The target is a bacterial LysR family transcriptional regulator.

Target sequence: MELRHLKYFVTVAEELSFSRAAVRLDISQPTLSRQIKNLEDELNVVLFLRQSDGLILTEGGKFFLEQSKRYFTSQSCRRANPQGSLH

Starting binder sequence: SPTPRLIKRVEQSDDPHFTGLLLAALIASPDADLDEVEKLLEKTIKRYEEKAEEDGDEDAKEVKKTLEKFLEIVRELKAAQ

A model of the two together, with the target as the first chain:
Amino acid sequence: MELRHLKYFVTVAEELSFSRAAVRLDISQPTLSRQIKNLEDELNVVLFLRQSDGLILTEGGKFFLEQSKRYFTSQSCRRANPQGSLH
Amino acid sequence: SPTPRLIKRVEQSDDPHFTGLLLAALIASPDADLDEVEKLLEKTIKRYEEKAEEDGDEDAKEVKKTLEKFLEIVRELKAAQ
């Protein structure tokens, strides 16, 4: 599990849309979707559900999101990264 | 099964925030043994309590508080079984 995969997850969680997150990340939607699936498989969790009204976070996704944001903040504080997207 | 691998990574991690990430994943996992997760949380909380006291590590202090909330959730989940 790499910092890049957490950035992808956090961006999808903020947008609640794979296509909007892919645009924001400047990668293809199939690539983003595959990376999120790989993350879910590595952690043995389900982070998102598709519902009739759109994409939502699972309860596990909410727990993981909160810790992912904290991990980003800790890495940004240890490295000066003025181009980082979600410090 | 990825659960035993995640437990091992929690035990080996020296990064408080990464440890919190792995524990959040364990709690969210449908296959997790809640008794094992509870014991791992208790051990990890003690480890980061010691780091927070000895080193003044603010990250360890903050993550310890988060892990205490996780422990409460796990205990409630166990009681509901």

Every structure and every effect on binding described here is predicted by computation, not measured.

## Mutant 1: G20->T and F70->L

In the starting binder, G20 on helix 2 grazes the target's Q67, and F70 on helix 4 packs against the same residue. The pair of edits is predicted to be damaging, and the starting design is kept. No reliable bound structure emerges, so it is unclear whether added bulk at 20 or the loss of the ring at 70 is responsible.

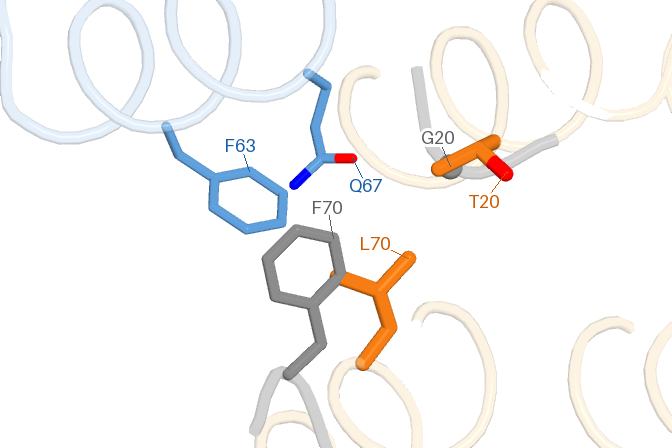
F70->L and G20->T beside target F63 and Q67, with old side chains in gray, new ones in orange and target residues in blue. Here and below, any dashes link polar atoms that lie close in one sampled model; the text counts only contacts that most of the models share.

## Mutant 2: A28->L and S29->N

Binder A28, on helix 2, rests against target G60, while S29 in the following loop hydrogen bonds to target N44, including its backbone. The modelled interaction gets stronger, and both edits are carried forward. L28 reaches target V45 and F63 as well as G60, and N29 both hydrogen bonds to N44 and packs against it. Elsewhere, binder P2 gains contact with target E42, while binder A25 loses target F64. Leucine plausibly fills nonpolar space that alanine leaves empty, though either edit could supply the gain.

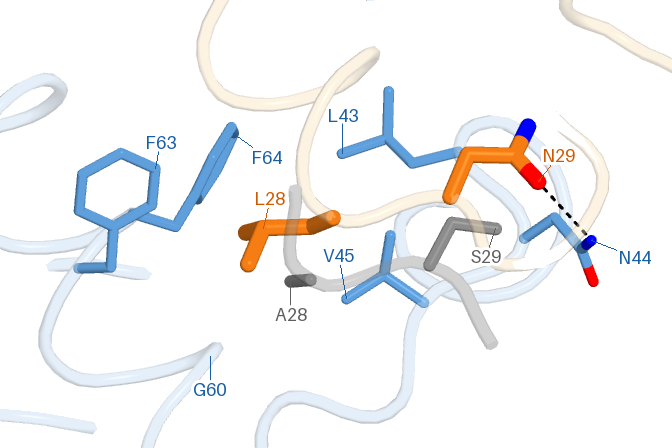
A28->L and S29->N with target L43, N44, V45, G60, F63 and F64.

## Mutant 3: F18->R and F70->V

These edits replace two binder rings: F18 on helix 2, which lies against target M1 and Y71, and F70, against target F63 and Q67. By the model, this mutant is much less likely to bind, and it is discarded. It cannot be placed on the target with confidence. A charge in the largely nonpolar site at 18 may be costly, as may valine's poor fit to a helix.

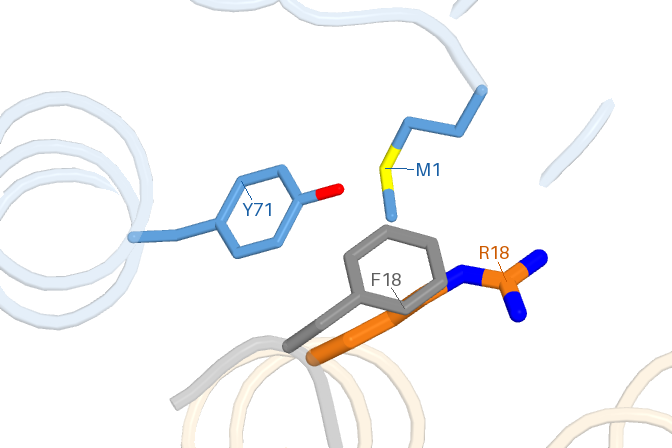
F18->R with target M1 and Y71.

## Mutant 4: R9->Q and K69->E

In the best design so far, R9 on helix 1 only brushes target M1 and E42, and K69 on helix 4 has no lasting partner. The edits are predicted to be advantageous, and both stay. Q9 just touches M1, while E69 forms a salt bridge with target R70. Replacing a positive charge with a negative one near an arginine is the likeliest explanation, but the edits are not tested separately.

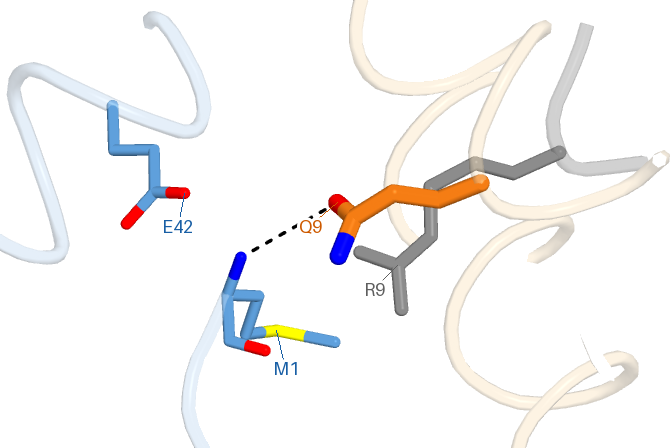
R9->Q with target M1 and E42.

## Mutant 5: F18->Y and L22->T

Both positions lie on binder helix 2, where F18 packs against target M1, L3 and Y71, and L22 against M1. The modelled interaction gets weaker, so neither edit is kept. Y18 hydrogen bonds to the backbone of M1 and still packs against M1 and L3, but loses Y71, and T22 hardly reaches M1. The new hydrogen bond apparently does not repay the lost nonpolar packing.

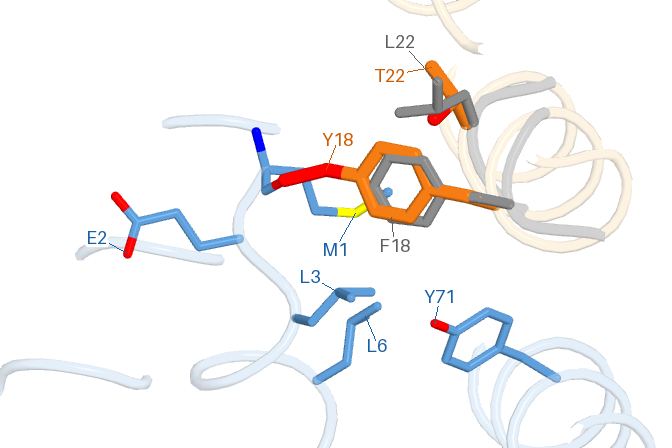
F18->Y and L22->T with target M1, E2, L3, L6 and Y71.

## Mutant 6: L6->K and E69->F

Binder L6, on helix 1, sits against target L43, and binder E69 makes the salt bridge to target R70. The combination is predicted to be severely damaging and is dropped. The model finds no convincing arrangement of the complex. Either edit could explain this, since lysine brings a charge to a leucine-leucine contact and phenylalanine cannot form the salt bridge.

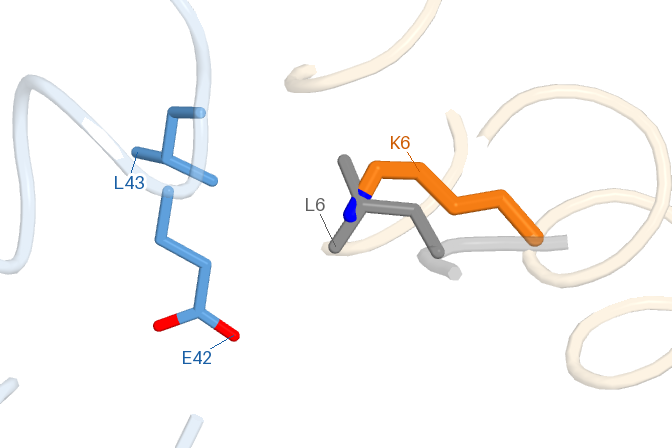
L6->K with target E42 and L43.

## Mutant 7: Q9->L and D59->W

Binder Q9 makes a glancing contact with target M1, and D59 on helix 4 packs against target R78 and forms a salt bridge with it. The model makes this mutant less likely to bind, and the best design so far stands. W59 spreads over target S74, C77 and R78, L9 has no steady partner, and binder L28 loses target F64. The broader surface of tryptophan may be a poor trade for a charge pair.

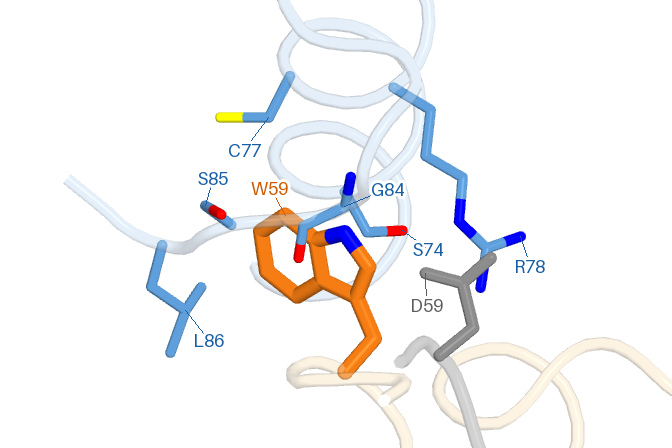
D59->W with target S74, C77, R78, G84, S85 and L86.

## Mutant 8: E58->W and T66->A

On binder helix 4, E58 has no consistent contact with the target, and T66 lightly touches target Q67 and R70. These edits weaken the modelled interaction and are set aside. W58 only skims target R78, and A66 only skims R70. Such marginal contacts do not explain the outcome well, although tryptophan probably leaves a large nonpolar surface exposed.

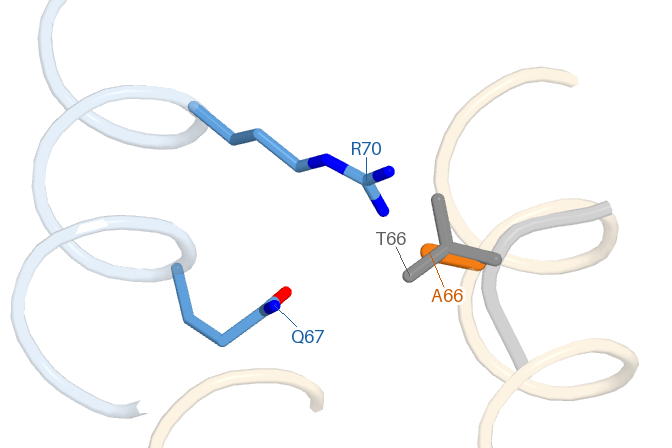
T66->A with target Q67 and R70.

## Mutant 9: F18->M and L28->D

Binder F18 packs against target M1, L3 and Y71, and binder L28 against target V45, G60, F63 and F64. Predicted binding falls sharply, and the mutant is rejected. M18 retains only Y71, and D28 keeps V45 and G60 but loses both phenylalanines. New contacts from binder L21 to target S68 and binder I27 to target F63 do not compensate. A carboxylate in a nonpolar patch is the chief suspect, because it gives up water without gaining a charged partner.

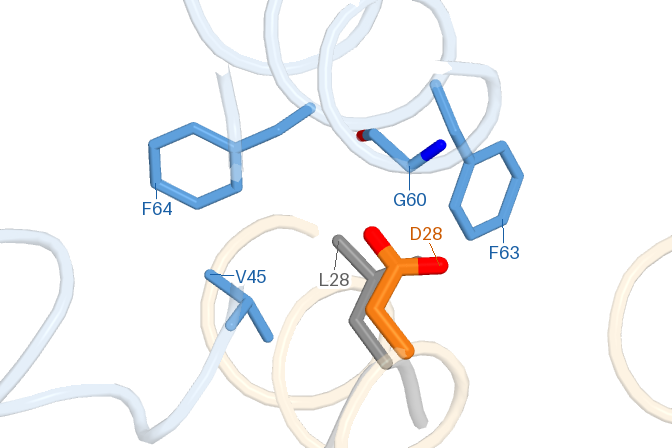
L28->D with target V45, G60, F63 and F64.

## Mutant 10: N29->Y

The binder's loop residue N29 hydrogen bonds to target N44 and packs against it. This edit alone makes the binder far less likely to bind, by the model, so asparagine stays. No trustworthy complex is predicted. Serine and asparagine both hydrogen bond here, which suggests that the site needs a compact polar group and that tyrosine holds its hydroxyl too far out.

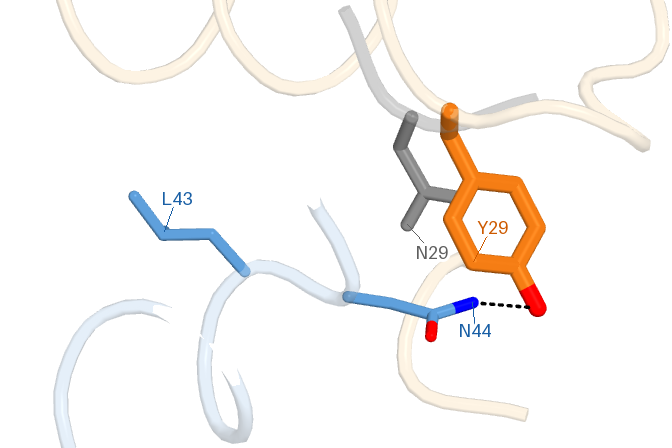
N29->Y with target L43 and N44.

## Mutant 11: L28->V

This edit shortens the binder side chain that lies against target V45, G60, F63 and F64. It is predicted to be tolerated, with no clear gain, and leucine is retained. V28 keeps V45, G60 and F63 but not F64, while neighbouring binder I27 picks up F63. The patch seems to accept either branched nonpolar residue, and contact from this position to F64 looks dispensable.

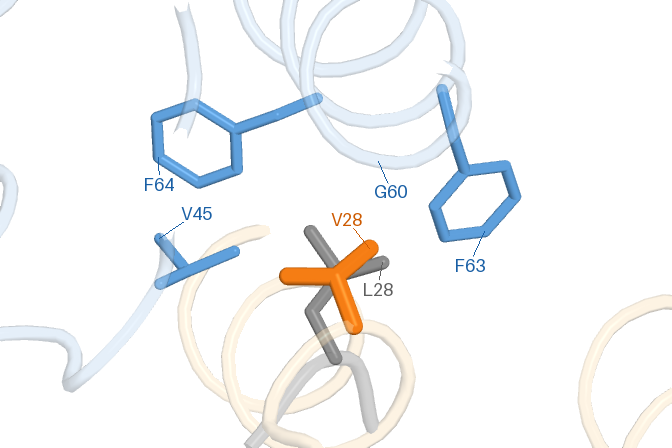
L28->V with target V45, G60, F63 and F64.

## Mutant 12: F18->M and F70->N

Binder F18 lies against target M1, L3 and Y71, and binder F70 against target F63 and Q67. The modelled interaction gets stronger, making this the best design so far. M18 packs against target M1 and L6 and has a backbone hydrogen bond with Y71, while N70 hydrogen bonds to Q67. Binder L21 and T66 gain packing against target S68 and R70, respectively, while binder L28 loses target F64 and binder D31 loses a hydrogen bond to target N44.

Flexible methionine may settle better into its site, and asparagine can pair with the Q67 amide as leucine and valine cannot. The credit cannot be divided, but the presence of M18 here strengthens the case against D28 in mutant 9.

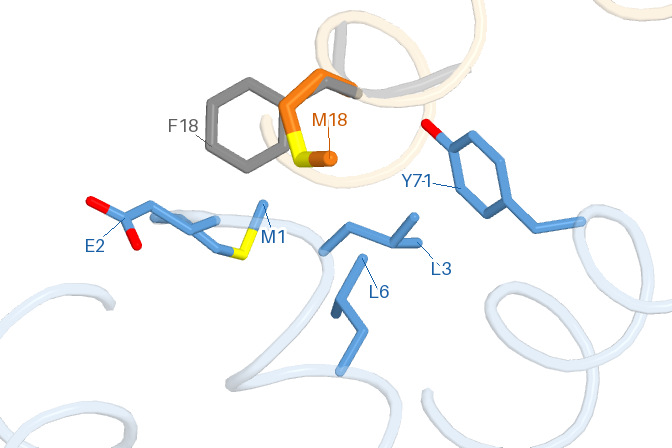
F18->M, with the old binder laid onto the new pose, beside target M1, E2, L3, L6 and Y71.

## Mutant 13: L22->I and L77->M

Binder L22 packs against target M1, whereas L77 on helix 4 makes no regular target contact. The modelled interaction is essentially unchanged, and the edits are not adopted. I22 only grazes M1, and M77 finds no partner. Binder H17 gains target Q75, binder V63 and T66 gain target Y71, and T66 loses target R70. Both swaps preserve nonpolar character, which probably explains their small effect.

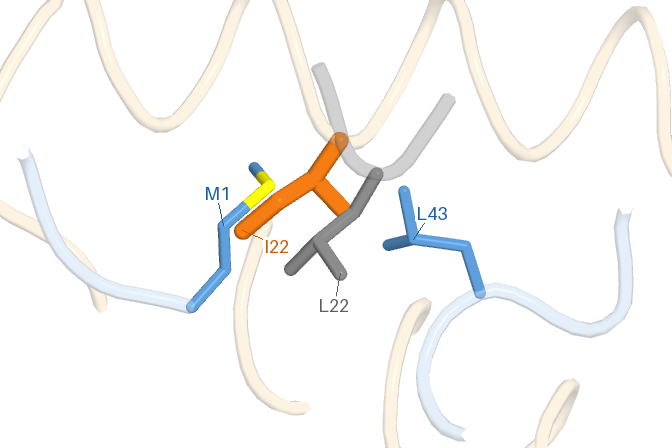
L22->I with target M1 and L43.

## Mutant 14: R5->Y and A25->K

R5 on binder helix 1 hydrogen bonds to the backbone of target E42, and A25 on helix 2 sits against target L43. The model predicts heavy damage, and both edits are discarded. There is no dependable bound structure to inspect. Lysine may be too long and too charged for the space beside L43, and tyrosine may not reproduce the arginine's hydrogen bond.

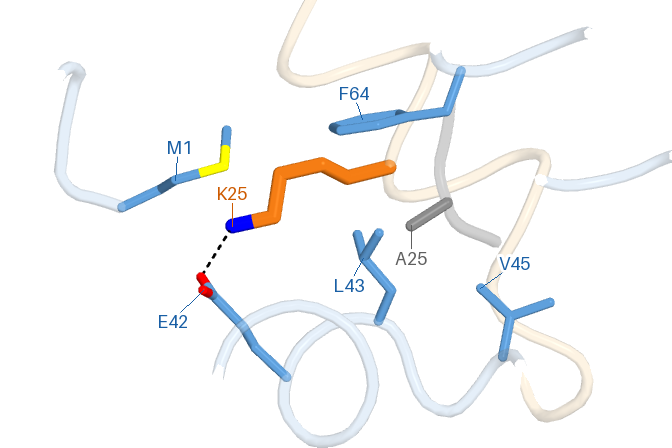
A25->K with target M1, E42, L43, V45 and F64.

## Mutant 15: M18->F and L77->M

Binder M18 packs against target M1 and L6 and has a backbone hydrogen bond with Y71, while binder L77 has no steady target contact. This mutant is less likely to bind, by the model, and is not kept. F18 retains M1 and L6 but lacks the hydrogen bond, and M77 again has no partner.

Binder P2 gains packing and R5 a salt bridge with target E42, and binder H17 hydrogen bonds to target S74. However, binder L6 and N29 lose their packing against target L43 and N44, respectively. Since L77->M is part of the neutral mutant 13, the restored ring is the likelier cause, perhaps by shifting how the binder sits.

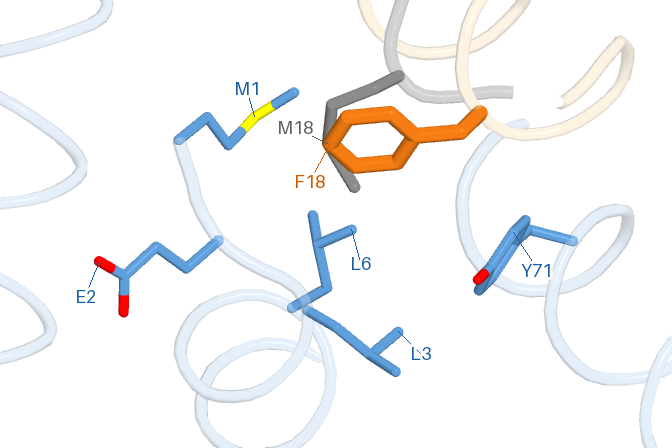
M18->F with target M1, E2, L3, L6 and Y71.

## Mutant 16: Q9->I and A24->N

Binder Q9 is in slight contact with target E42, and A24 on helix 2 packs against target Q67. The modelled interaction gets much weaker, leaving the best design so far in place. The complex is too uncertain to show new contacts. Asparagine may crowd a close approach between helices, but isoleucine at 9 could also contribute.

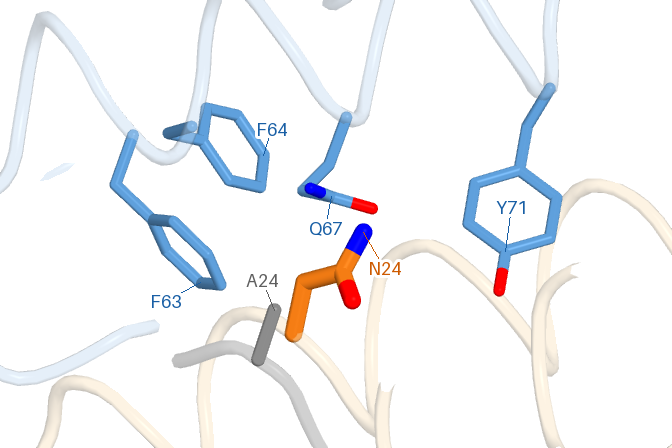
A24->N with target F63, F64, Q67 and Y71.

## Mutant 17: S13->E

S13 lies in the loop between binder helices 1 and 2, with no stable target contact. The edit is predicted to be advantageous and is kept. E13 has no steady partner either, though binder Q9 now hydrogen bonds to target E42. Any benefit is probably indirect, as the edited residue's own contacts do not account for it.

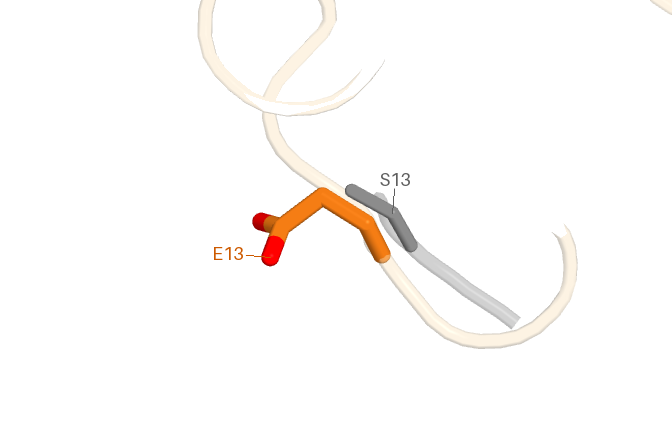
S13->E, with no target residue near enough to be drawn.

## The overall best design

Mutant 17 is the best overall, carrying R9->Q, S13->E, F18->M, A28->L, S29->N, K69->E and F70->N. Its interface is modelled with confidence, and it is predicted to be far more likely to bind than the starting design.

Final binder sequence: SPTPRLIKQVEQEDDPHMTGLLLAALILNPDADLDEVEKLLEKTIKRYEEKAEEDGDEDAKEVKKTLEENLEIVRELKAAQ

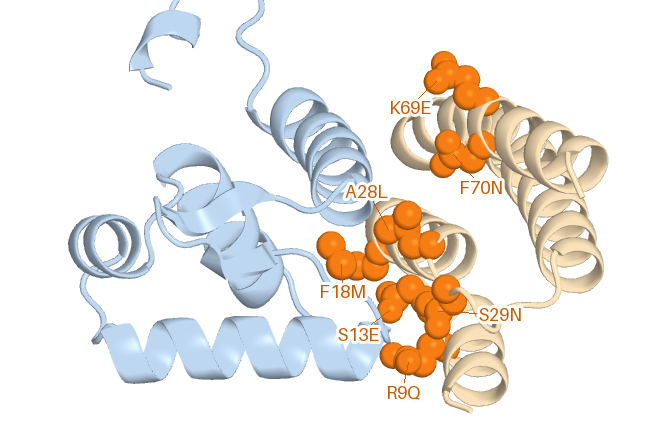
The whole final complex, with the target in pale blue, the binder in pale orange and side chains that differ from the start as orange spheres.

## What this target wants from a binder

The predictions favor a largely nonpolar face on binder helix 2. L21 lies against target L6, F64, Q67 and S68, H17 against Y71, and L22 against M1. Methionine appears preferable to a ring at 18, beside target L3 and L6, and leucine or valine suits 28, against target V45, G60 and F63. Small alanines at 24 and 25 allow a close approach to target F63, Q67 and L43. From the flanking helices, binder L6 covers target L43 and binder I73 covers F63.

Around this core, the predictions favor matched polar groups. Binder R5 and Q9 hydrogen bond to target E42, and a compact polar residue at 29 pairs with target N44. On helix 4, binder N70 meets target Q67, T66 and E69 meet R70, and E62 meets S74. Glutamate is favored over serine at 13, despite having no steady contact.

The clearest thing to avoid is tyrosine at 29. Evidence from paired edits also argues against charges at 6, 18, 25 or 28, a larger residue at 24, and replacing the acids at 59 or 69 with aromatic side chains.